Refining a minibinder against glycerol-3-phosphate dehydrogenase

The target is glycerol-3-phosphate dehydrogenase from Gammaproteobacteria, possibly a single domain of the enzyme: MQLGGAVKNVIAIGAGMSDGIGFGANARTALITRGLAEMSRLGAALGADPATFMGMAGLGDLVLTCTDNQSRNRRFGMMLGQGMDVQSAQEKIGQVVEGYRNTKEVRELAHRFGVEMPITEEIYQVLYCGKNAREAALTLLGRARKDERSSH

The starting design is a minibinder of 64 residues: SEIARLEKIMRILKEMLPYIEEELAESDDDDEETIEYRELYRIIAPALVEYYRLYKAAVREANQ

Structure prediction before any mutation:
Amino acid sequence: MQLGGAVKNVIAIGAGMSDGIGFGANARTALITRGLAEMSRLGAALGADPATFMGMAGLGDLVLTCTDNQSRNRRFGMMLGQGMDVQSAQEKIGQVVEGYRNTKEVRELAHRFGVEMPITEEIYQVLYCGKNAREAALTLLGRARKDERSSH
Amino acid sequence: SEIARLEKIMRILKEMLPYIEEELAESDDDDEETIEYRELYRIIAPALVEYYRLYKAAVREANQ
């Protein structure tokens, strides 16, 4: 598995979901940045040098994948954020959405190495466990963490 | 177009740096998350400089 490409695809789904829900550019930027932190964390746990793993070209590709509607992963995320169920969104795209499989693969790797990847985990819950996309996005943006802190 | 692509990349990377700077300003120096965000800054800032060089070259080429 090409690790950088796989994590990039997962982040692109998240960025699409955020935009599809209507959270705006600041939320998307925060999500992309937090996603890079997850990617770096996983790479470090696997013994990779972040500079080699997330070089200039990789960063550019990540940004474009997360913000360009030609990206299938981004469009998939947008459809989910707009309320479409996973199967219907896959059928509407009509081609393989690599981020769907990559989400499960990255999550399994993260669990194996004891790496916390909150974005990957929330997207996994939406794609494979039926979690509501809006609920997942609210958790990622810190509103759920803020609410949990108030409750605890 | 290549110029528009480079402009989008530079814009997003420029937005990410202030976000990282705010997180670093609010964190302890020894926190694992702080170390992580410092590393991201060290990767993103030089990349932005290189993208600016590519952008200038693309603009010069388009003007020929």
């Amino acid at each position: 598995m090409q690790l950088g490409g796989a994590v990039k695809n997962v982040i692109a789904i998240g960025a699409g979901m955020s935009d599809g829900i209507g959270f705006g550019a600041n939320a998307r930027t925060a999500l992309i940045t937090r996603g890079l932190a997850e990617m770096s964390r996983l790479g470090a746990a696997l013994g990779a040098d972040p500079a080699t793993f997330m070089g200039m070209a990789g960063l550019g590709d990540l940004v474009l994948t997360c913000t360009d509607n030609q990206s299938r992963n981004r469009r998939f995320g947008m459809m989910l954020g707009q309320g479409m169920d996973v199967q219907s969104a896959q059928e509407k795209i009509g081609q393989v959405v690599e981020g769907y499989r990559n989400t499960k693969e990255v999550r399994e790797l993260a669990h194996r190495f004891g790496v916390e990847m909150p974005i990957t985990e929330e997207i996994y819950q939406v794609l494979y466990c039926g979690k509501n996309a809006r609920e997942a996005a609210l958790t990622l943006l810190g509103r759920a963490r803020k609410d949990e802190r108030s409750s605890h | 177009s290549e110029i528009a692509r480079l402009e989008k990349i530079m814009r997003i990377l420029k937005e990410m740096l202030p976000y990282i700077e705010e997180e670093l300003a609010e964190s302890d120096d020894d926190d694992e998350e702080t170390i992580e965000y410092r590393e991201l800054y060290r990767i993103i800032a030089p990349a932005l400089v290189e993208y600016y060089r590519l952008y200038k070259a693309a603009v010069r080429e388009a003007n020929q």

The site is mostly helical. The target offers nonpolar surface at I32, L36, A37, P50, M54, M56, L59, V63 and L64, along with polar groups at T29, T33, S40, R41 and T67. The binder meets it with two helices. From helix 1, I9, I12, M16, Y19 and I20 lie against the target, and E15 hydrogen-bonds to target T29. From helix 2, L40, I43 and I44 cover the region around target L36 and L59, E36 forms a salt bridge with target R41, and Y51 rests on target M56 and G60.

The structures here are models, and every effect on binding is a prediction drawn from them rather than a measurement. Each candidate is made from the current lead and compared with it, beginning with the starting design.

1. I44W is predicted to bind far worse. In the current lead, I44 on helix 2 sits against target L36 and L59, an aliphatic side chain among its own kind. The tryptophan version yields no reliable model of the complex, so its contacts are unknown. A plausible inference is that this spot fits isoleucine closely and cannot accommodate a large, rigid indole ring.

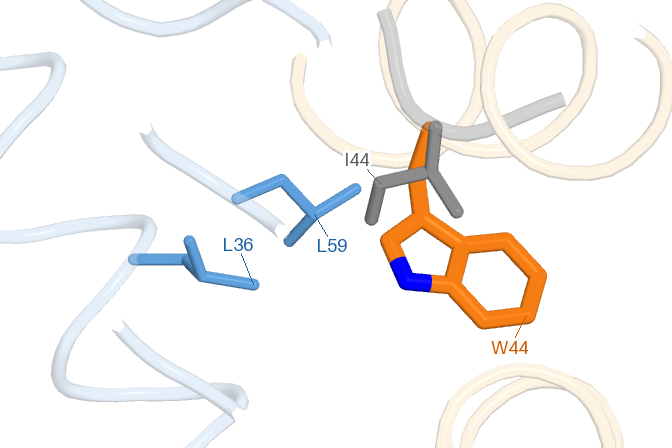
I44W beside target L36 and L59, with the old side chain in gray, the new one in orange and target residues in blue. Here and below, any dashes link polar atoms that lie close in one sampled model; a bond that most other predictions lack is treated as absent in the text.

2. I9M/L40K/Y51L is strongly disfavored by the calculation. I9 on helix 1 normally touches target G60 and L64, L40 on helix 2 covers target L36 and A37, and Y51 hydrogen-bonds to the target backbone at M56 and G60. The candidate has no dependable placement on the target. Lysine at 40 is a natural suspect, since burying a charge against nonpolar surface is costly, but the three effects cannot be separated.

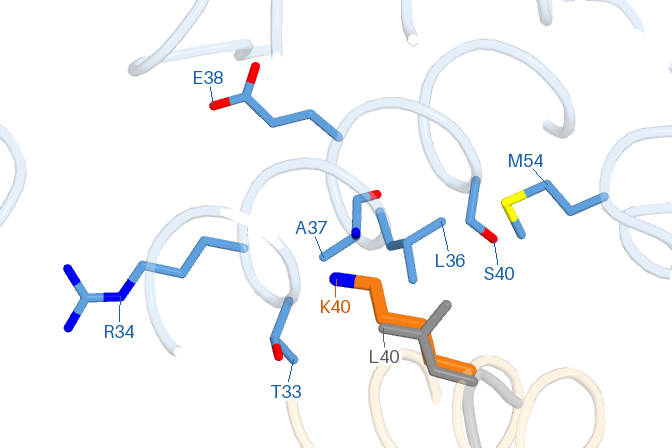
L40K, laid onto the earlier design's pose, near target T33, L36, A37, S40 and M54.

3. I12L/L40K/I44M scores far below the current lead. All three positions normally make hydrophobic contact: I12 with target V63 and T67, L40 with target L36 and A37, and I44 with target L36 and L59. Again the bound arrangement is too uncertain to interpret. L40K recurs, which adds to the suspicion, although leucine and methionine also differ from isoleucine in branching and reach and might fit poorly.

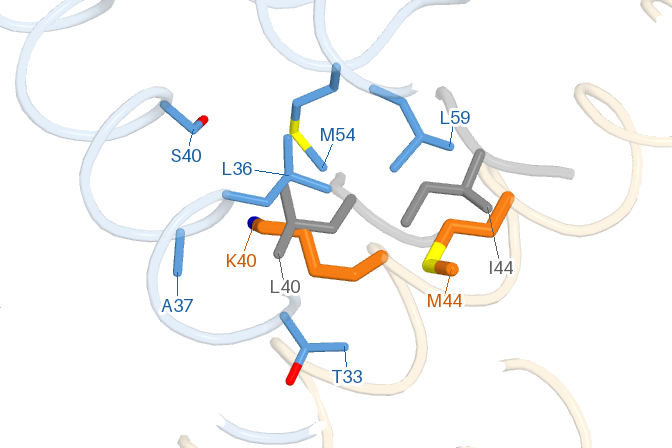
L40K and I44M with target T33, L36, A37, S40, M54 and L59.

4. I12L/E26A/Y51T is expected to be a much weaker binder. E26 on helix 1 has no lasting contact to lose, whereas I12 and Y51 both sit in the interface. No trustworthy complex emerges. This candidate keeps L40 and shares I12L with the previous one, so moving the side-chain branch outward at position 12 may be harmful beside target V63 and T67. That remains an inference, because two other residues change with it.

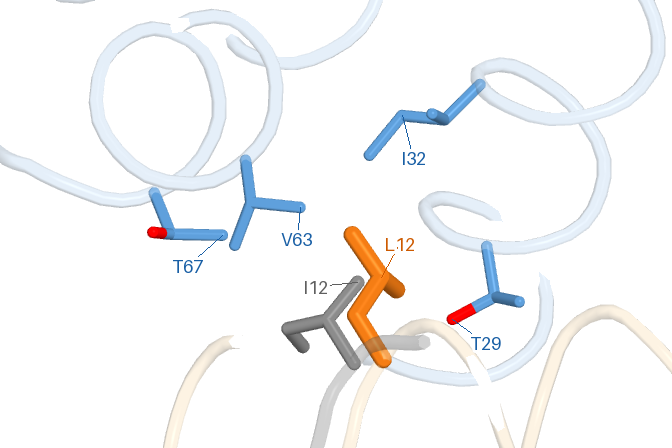
I12L among target T29, I32, V63 and T67.

5. E36K brings a large predicted loss. E36 on helix 2 lies against target A37 and R41 and pairs with the arginine's positive charge. Lysine still touches R41, but the salt bridge and the A37 contact disappear. Placing like charges together could contribute, yet these contacts alone do not establish why the loss is so large. The starting design remains the current lead.

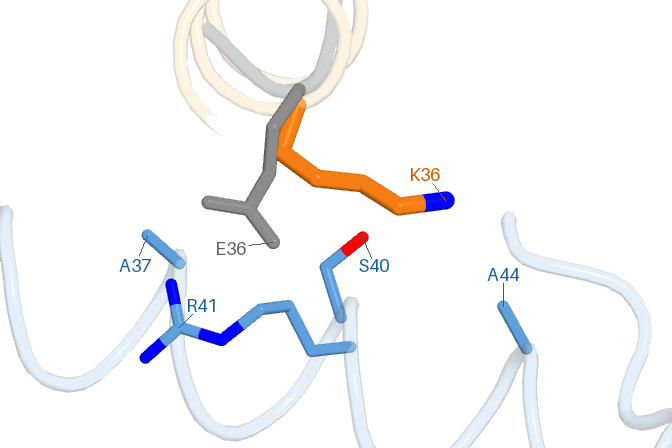
E36K facing target A37, S40, R41 and A44.

6. I43H/Y51T scores about level with the current lead. On helix 2, histidine at 43 trades the isoleucine's contacts with target P50 and L59 for one with target M54. Threonine at 51 only grazes target M56 and loses the tyrosine's backbone hydrogen bonds. Either those bonds matter less than their appearance suggests, or the histidine compensates for them. Neither substitution is kept.

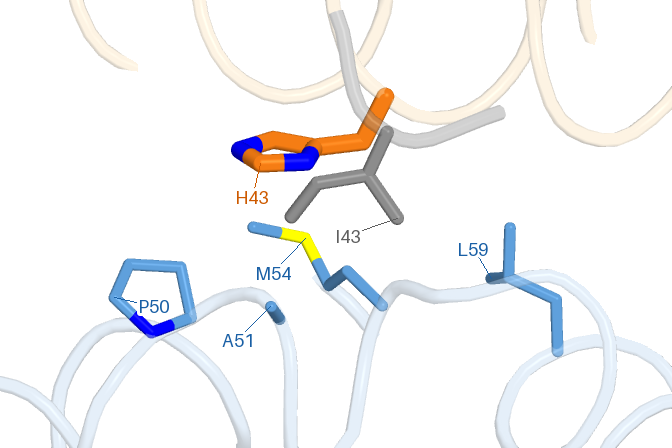
I43H near target P50, A51, M54 and L59.

7. E36T leaves predicted binding essentially unchanged. The short, neutral threonine keeps the contact with target A37 and gives up R41 altogether. The salt bridge therefore appears dispensable, perhaps because an exposed ion pair gains little over the same charges surrounded by water. Its removal cannot by itself account for the E36K result.

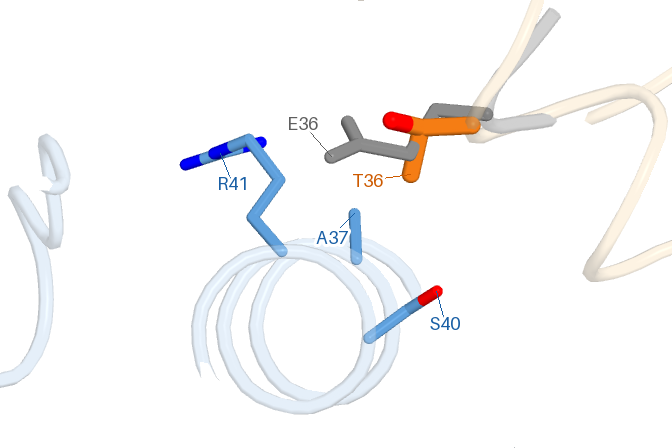
E36T alongside target A37, S40 and R41.

8. E39R/E50Q is neither favored nor disfavored by the calculation. E39 on helix 2 leans on target P50, while the arginine replacing it merely brushes target S40 and P50. Farther along that helix, glutamine at 50 keeps the glutamate's contact with target M56, as suits a side chain of nearly the same shape. Neither acid seems essential, and the current lead stands.

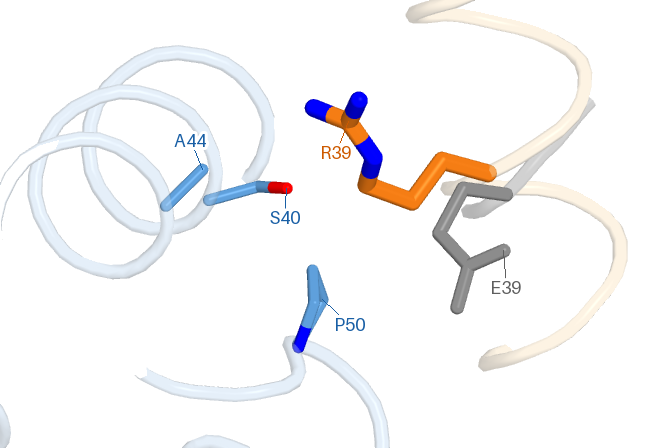
E39R near target S40, A44 and P50.

9. I44R/E50Q/Y51F is predicted to bind much worse. The modeling cannot settle on a bound arrangement. E50Q was tolerated in candidate 8, and phenylalanine retains the ring that Y51 lays on target M56 and G60. The likeliest cause is thus I44R, which would bring a long, charged side chain to target L36 and L59, although this candidate does not isolate it.

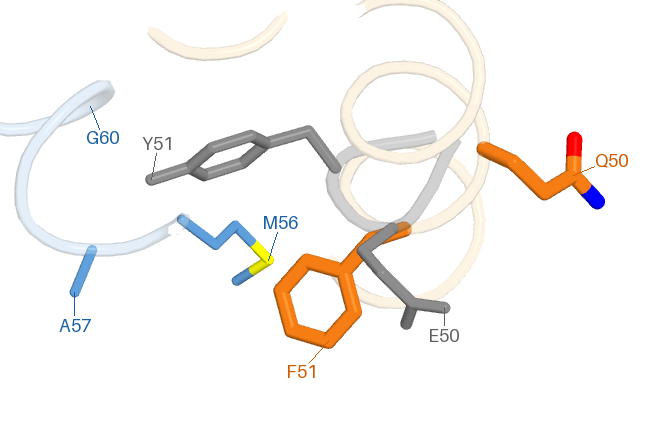
Y51F and E50Q, laid onto the earlier design's pose, with target M56, A57 and G60.

10. I12T/E22R is favored by the calculation and becomes the current lead. Threonine at 12 holds on to target V63 but no longer lies against T67. Like isoleucine, and unlike leucine, it branches at the beta carbon, and its smaller size may suit a tight, partly polar spot. Position 22 on helix 1 has no persistent target contact as either glutamate or arginine, though the swap makes the binder less negative. Either substitution could be responsible, and both are carried forward.

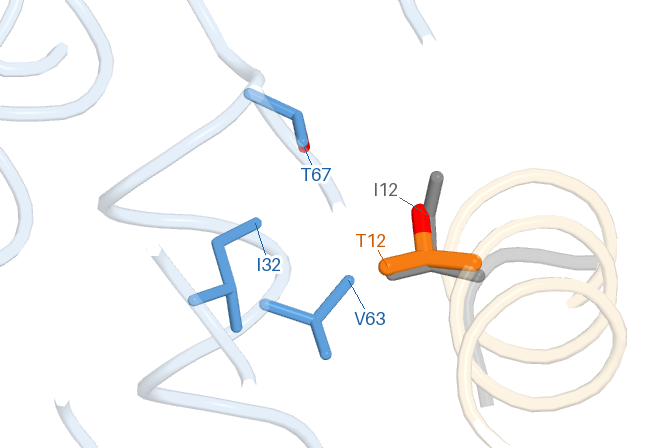
I12T with target I32, V63 and T67.

11. L54A makes no appreciable difference to predicted binding. L54, toward the far end of helix 2, rests against target M56, which alanine can hardly reach. Because binder Q50's predecessor E50 and Y51 also sit beside that methionine, the leucine's contribution may be redundant. The current lead keeps L54.

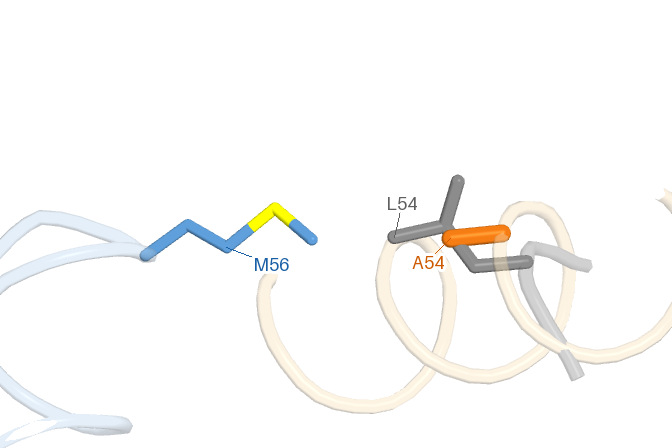
L54A next to target M56.

12. E36R scores about the same as the current lead. The salt bridge to target R41 gives way to a hydrogen bond with target S40, and the arginine lies along both residues. Elsewhere, binder I9, Y19 and Y37 pick up contacts with target V63, R34 and A37, respectively. Positive charge is evidently not ruled out at 36. Arginine may offset repulsion through interactions that lysine did not make, but it is not adopted.

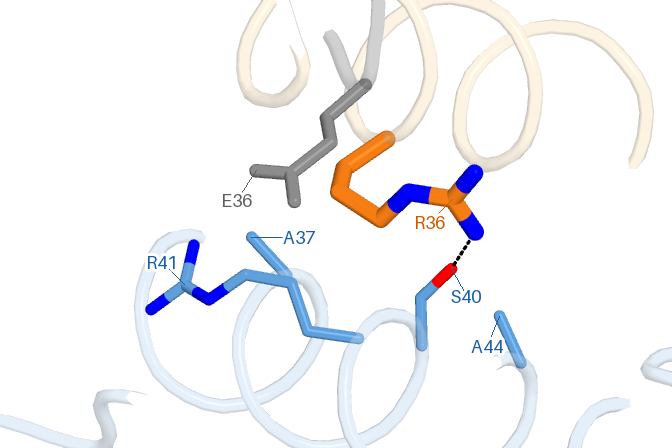
E36R beside target A37, S40, R41 and A44.

13. E23Y/E36D is expected to be a far weaker binder. Position 23 on helix 1 makes no sustained target contact before or after. Aspartate at 36, one carbon shorter than glutamate, loses the salt bridge and only skims target R41, while binder L13 gains a contact with target V63. Since threonine also gave up that bridge without a predicted penalty, the contacts do not explain this result.

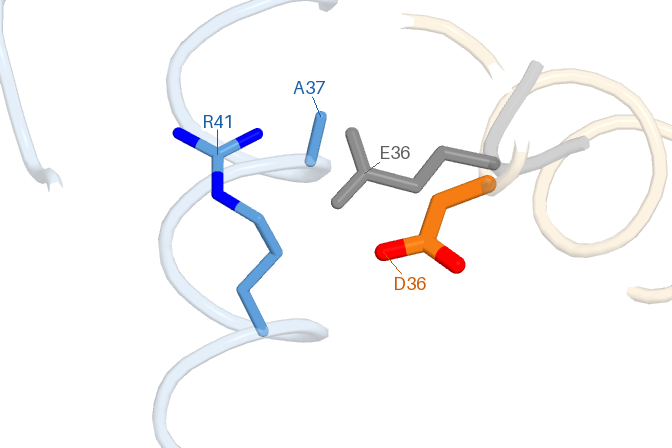
E36D with target A37 and R41.

14. E26A/I43H/E50Q gives a predicted gain, and all three substitutions enter the current lead. I43 was only in light contact with target M54 and L59, whereas histidine settles against M54, where a flat ring can sit well on a methionine. Q50 preserves the contact with target M56, and A26 just reaches target R149. Closer packing at 43 and the removal of two negative charges are both possible reasons. I43H and E50Q each appeared earlier in candidates with no predicted change, so no single substitution earns the credit.

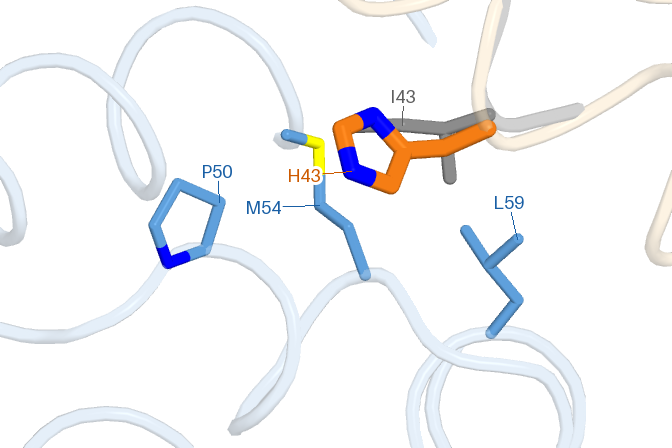
I43H among target P50, M54 and L59.

15. P18A is predicted to bind better and is carried forward. Neither residue at this helix 1 position makes steady contact with the target, and the only other change is that binder K8 loses its packing against target L64. The explanation probably lies within the binder. Proline lacks the backbone amide hydrogen that a helix needs, while alanine is an excellent helix former. The substitution may therefore steady the segment that presents E15, M16 and Y19.

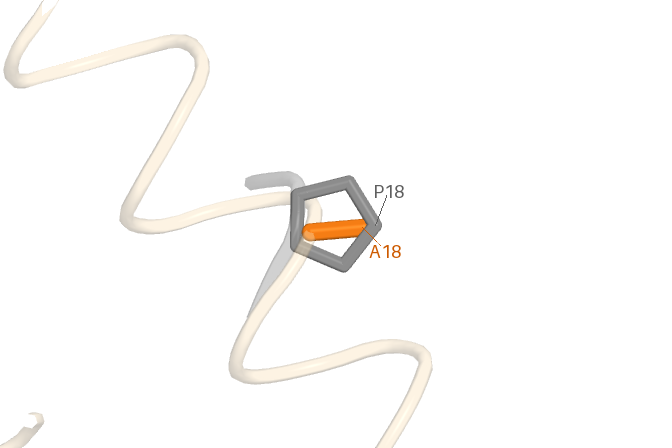
P18A, with no target residue close enough to be drawn.

16. K8H/E23Q comes out even with the current lead in the calculation. K8 on helix 1 makes only glancing contact with target V63, L64, T67 and D68, while histidine lies against T67 and hydrogen-bonds to it. Position 23 exchanges a faint contact with target K146 for one with target D147. The new hydrogen bond may simply replace one made with water, and the pair is not retained.

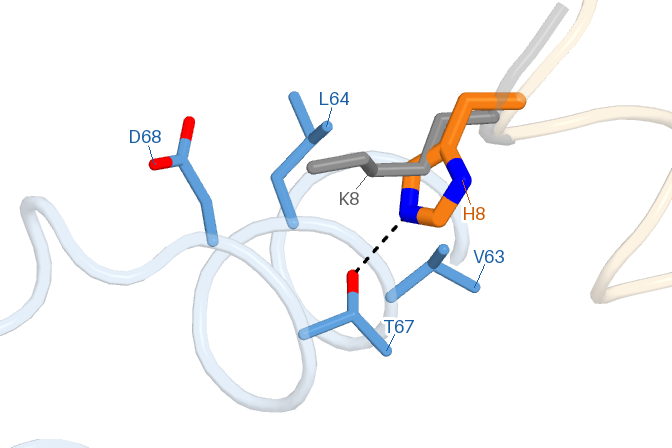
K8H near target V63, L64, T67 and D68.

17. Y19W is expected to bind about as well as the current lead. Both aromatic side chains cover target A30, T33 and R34 from helix 1. This spot seems open enough to accept tryptophan, unlike position 44, but the larger ring finds no additional partner. Y19 stays.

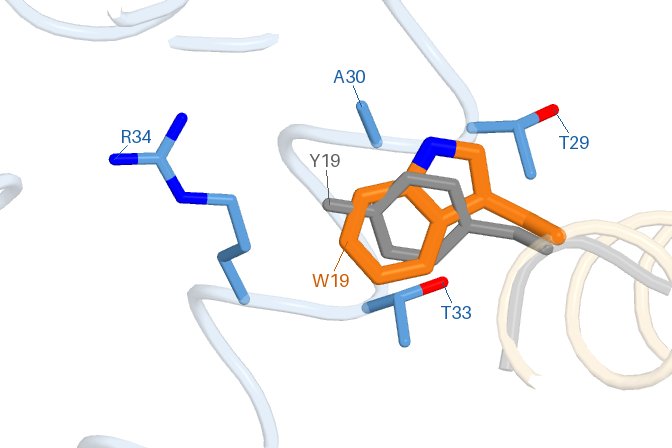
Y19W against target T29, A30, T33 and R34.

18. D31S/E39A/Y51T produces no clear predicted change. Loop position 31 and helix 2 position 39 have no regular target contacts in either form. Threonine at 51 again loses the backbone hydrogen bond and most of the contact with target M56, along with the contact at G60. Binder A47 now meets M56, and I44 loses target L59. Together with candidate 6, this suggests that the tyrosine is replaceable, though these substitutions are not kept.

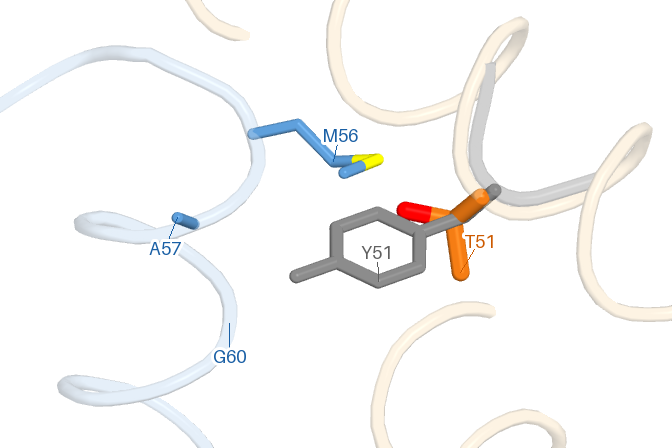
Y51T with target M56, A57 and G60.

19. E33D scores on a par with the current lead. E33 on helix 2 sits near target E148, a pairing of like charges. The shorter aspartate withdraws from it and makes no stable contact of its own. Any repulsion relieved is probably small, as would be expected if water screens the charges, and the current lead is unchanged.

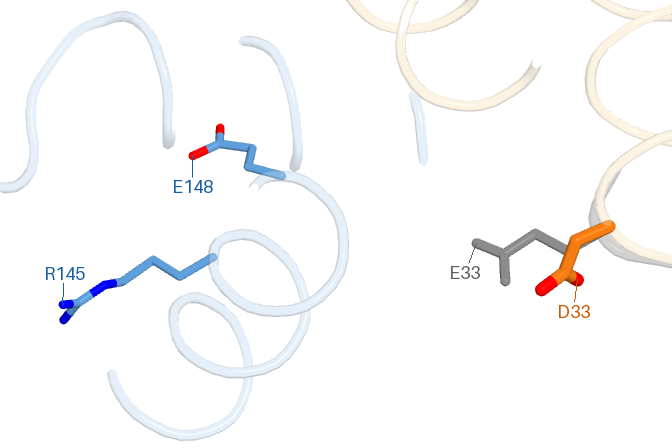
E33D near target R145 and E148.

The best design overall is candidate 15, which carries I12T/P18A/E22R/E26A/I43H/E50Q. It is predicted to bind far better than the starting design, and its interface is modeled with confidence.

Its sequence is: SEIARLEKIMRTLKEMLAYIERELAASDDDDEETIEYRELYRHIAPALVQYYRLYKAAVREANQ

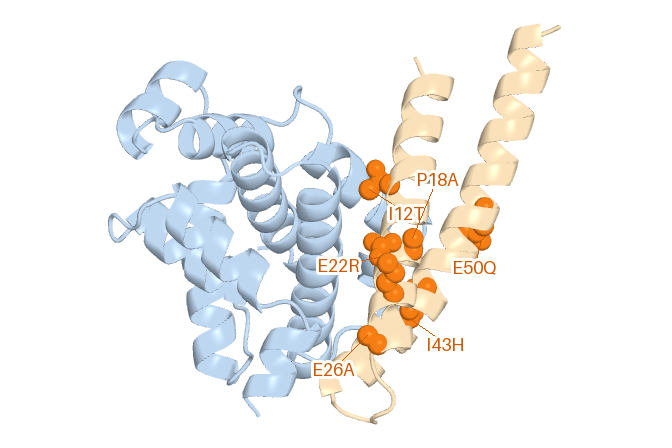
The final complex, with the target in pale blue, the binder in pale orange and the side chains that differ from the start as orange spheres.

For this target, the predictions favor a well-fitted aliphatic center, with binder L40 and I44 covering target L36, A37, M54 and L59. Tryptophan at 44 is strongly disfavored, as is every combination that puts a positive charge at 40 or 44. Helix 1 extends the interface through I9, L13, M16 and I20, with E15 hydrogen-bonding to target T29 and either tyrosine or tryptophan at 19 over target A30, T33 and R34. A beta-branched residue appears to suit position 12 beside target V63, while leucine there occurs only in candidates with large predicted losses. Alanine is favored over proline at 18, probably for the sake of the helix.

The edges allow more freedom. Histidine at 43 against target M54 and glutamine at 50 against target M56 belong to a favored combination, and positions 51 and 54 accept smaller residues. Opposite target R41, position 36 tolerates glutamate, threonine or arginine, but the calculation argues against lysine and against aspartate paired with E23Y. Overall, the predictions favor preserving the nonpolar center and keeping the helices regular, and they show little benefit from an extra hydrogen bond or a relieved charge clash at the rim.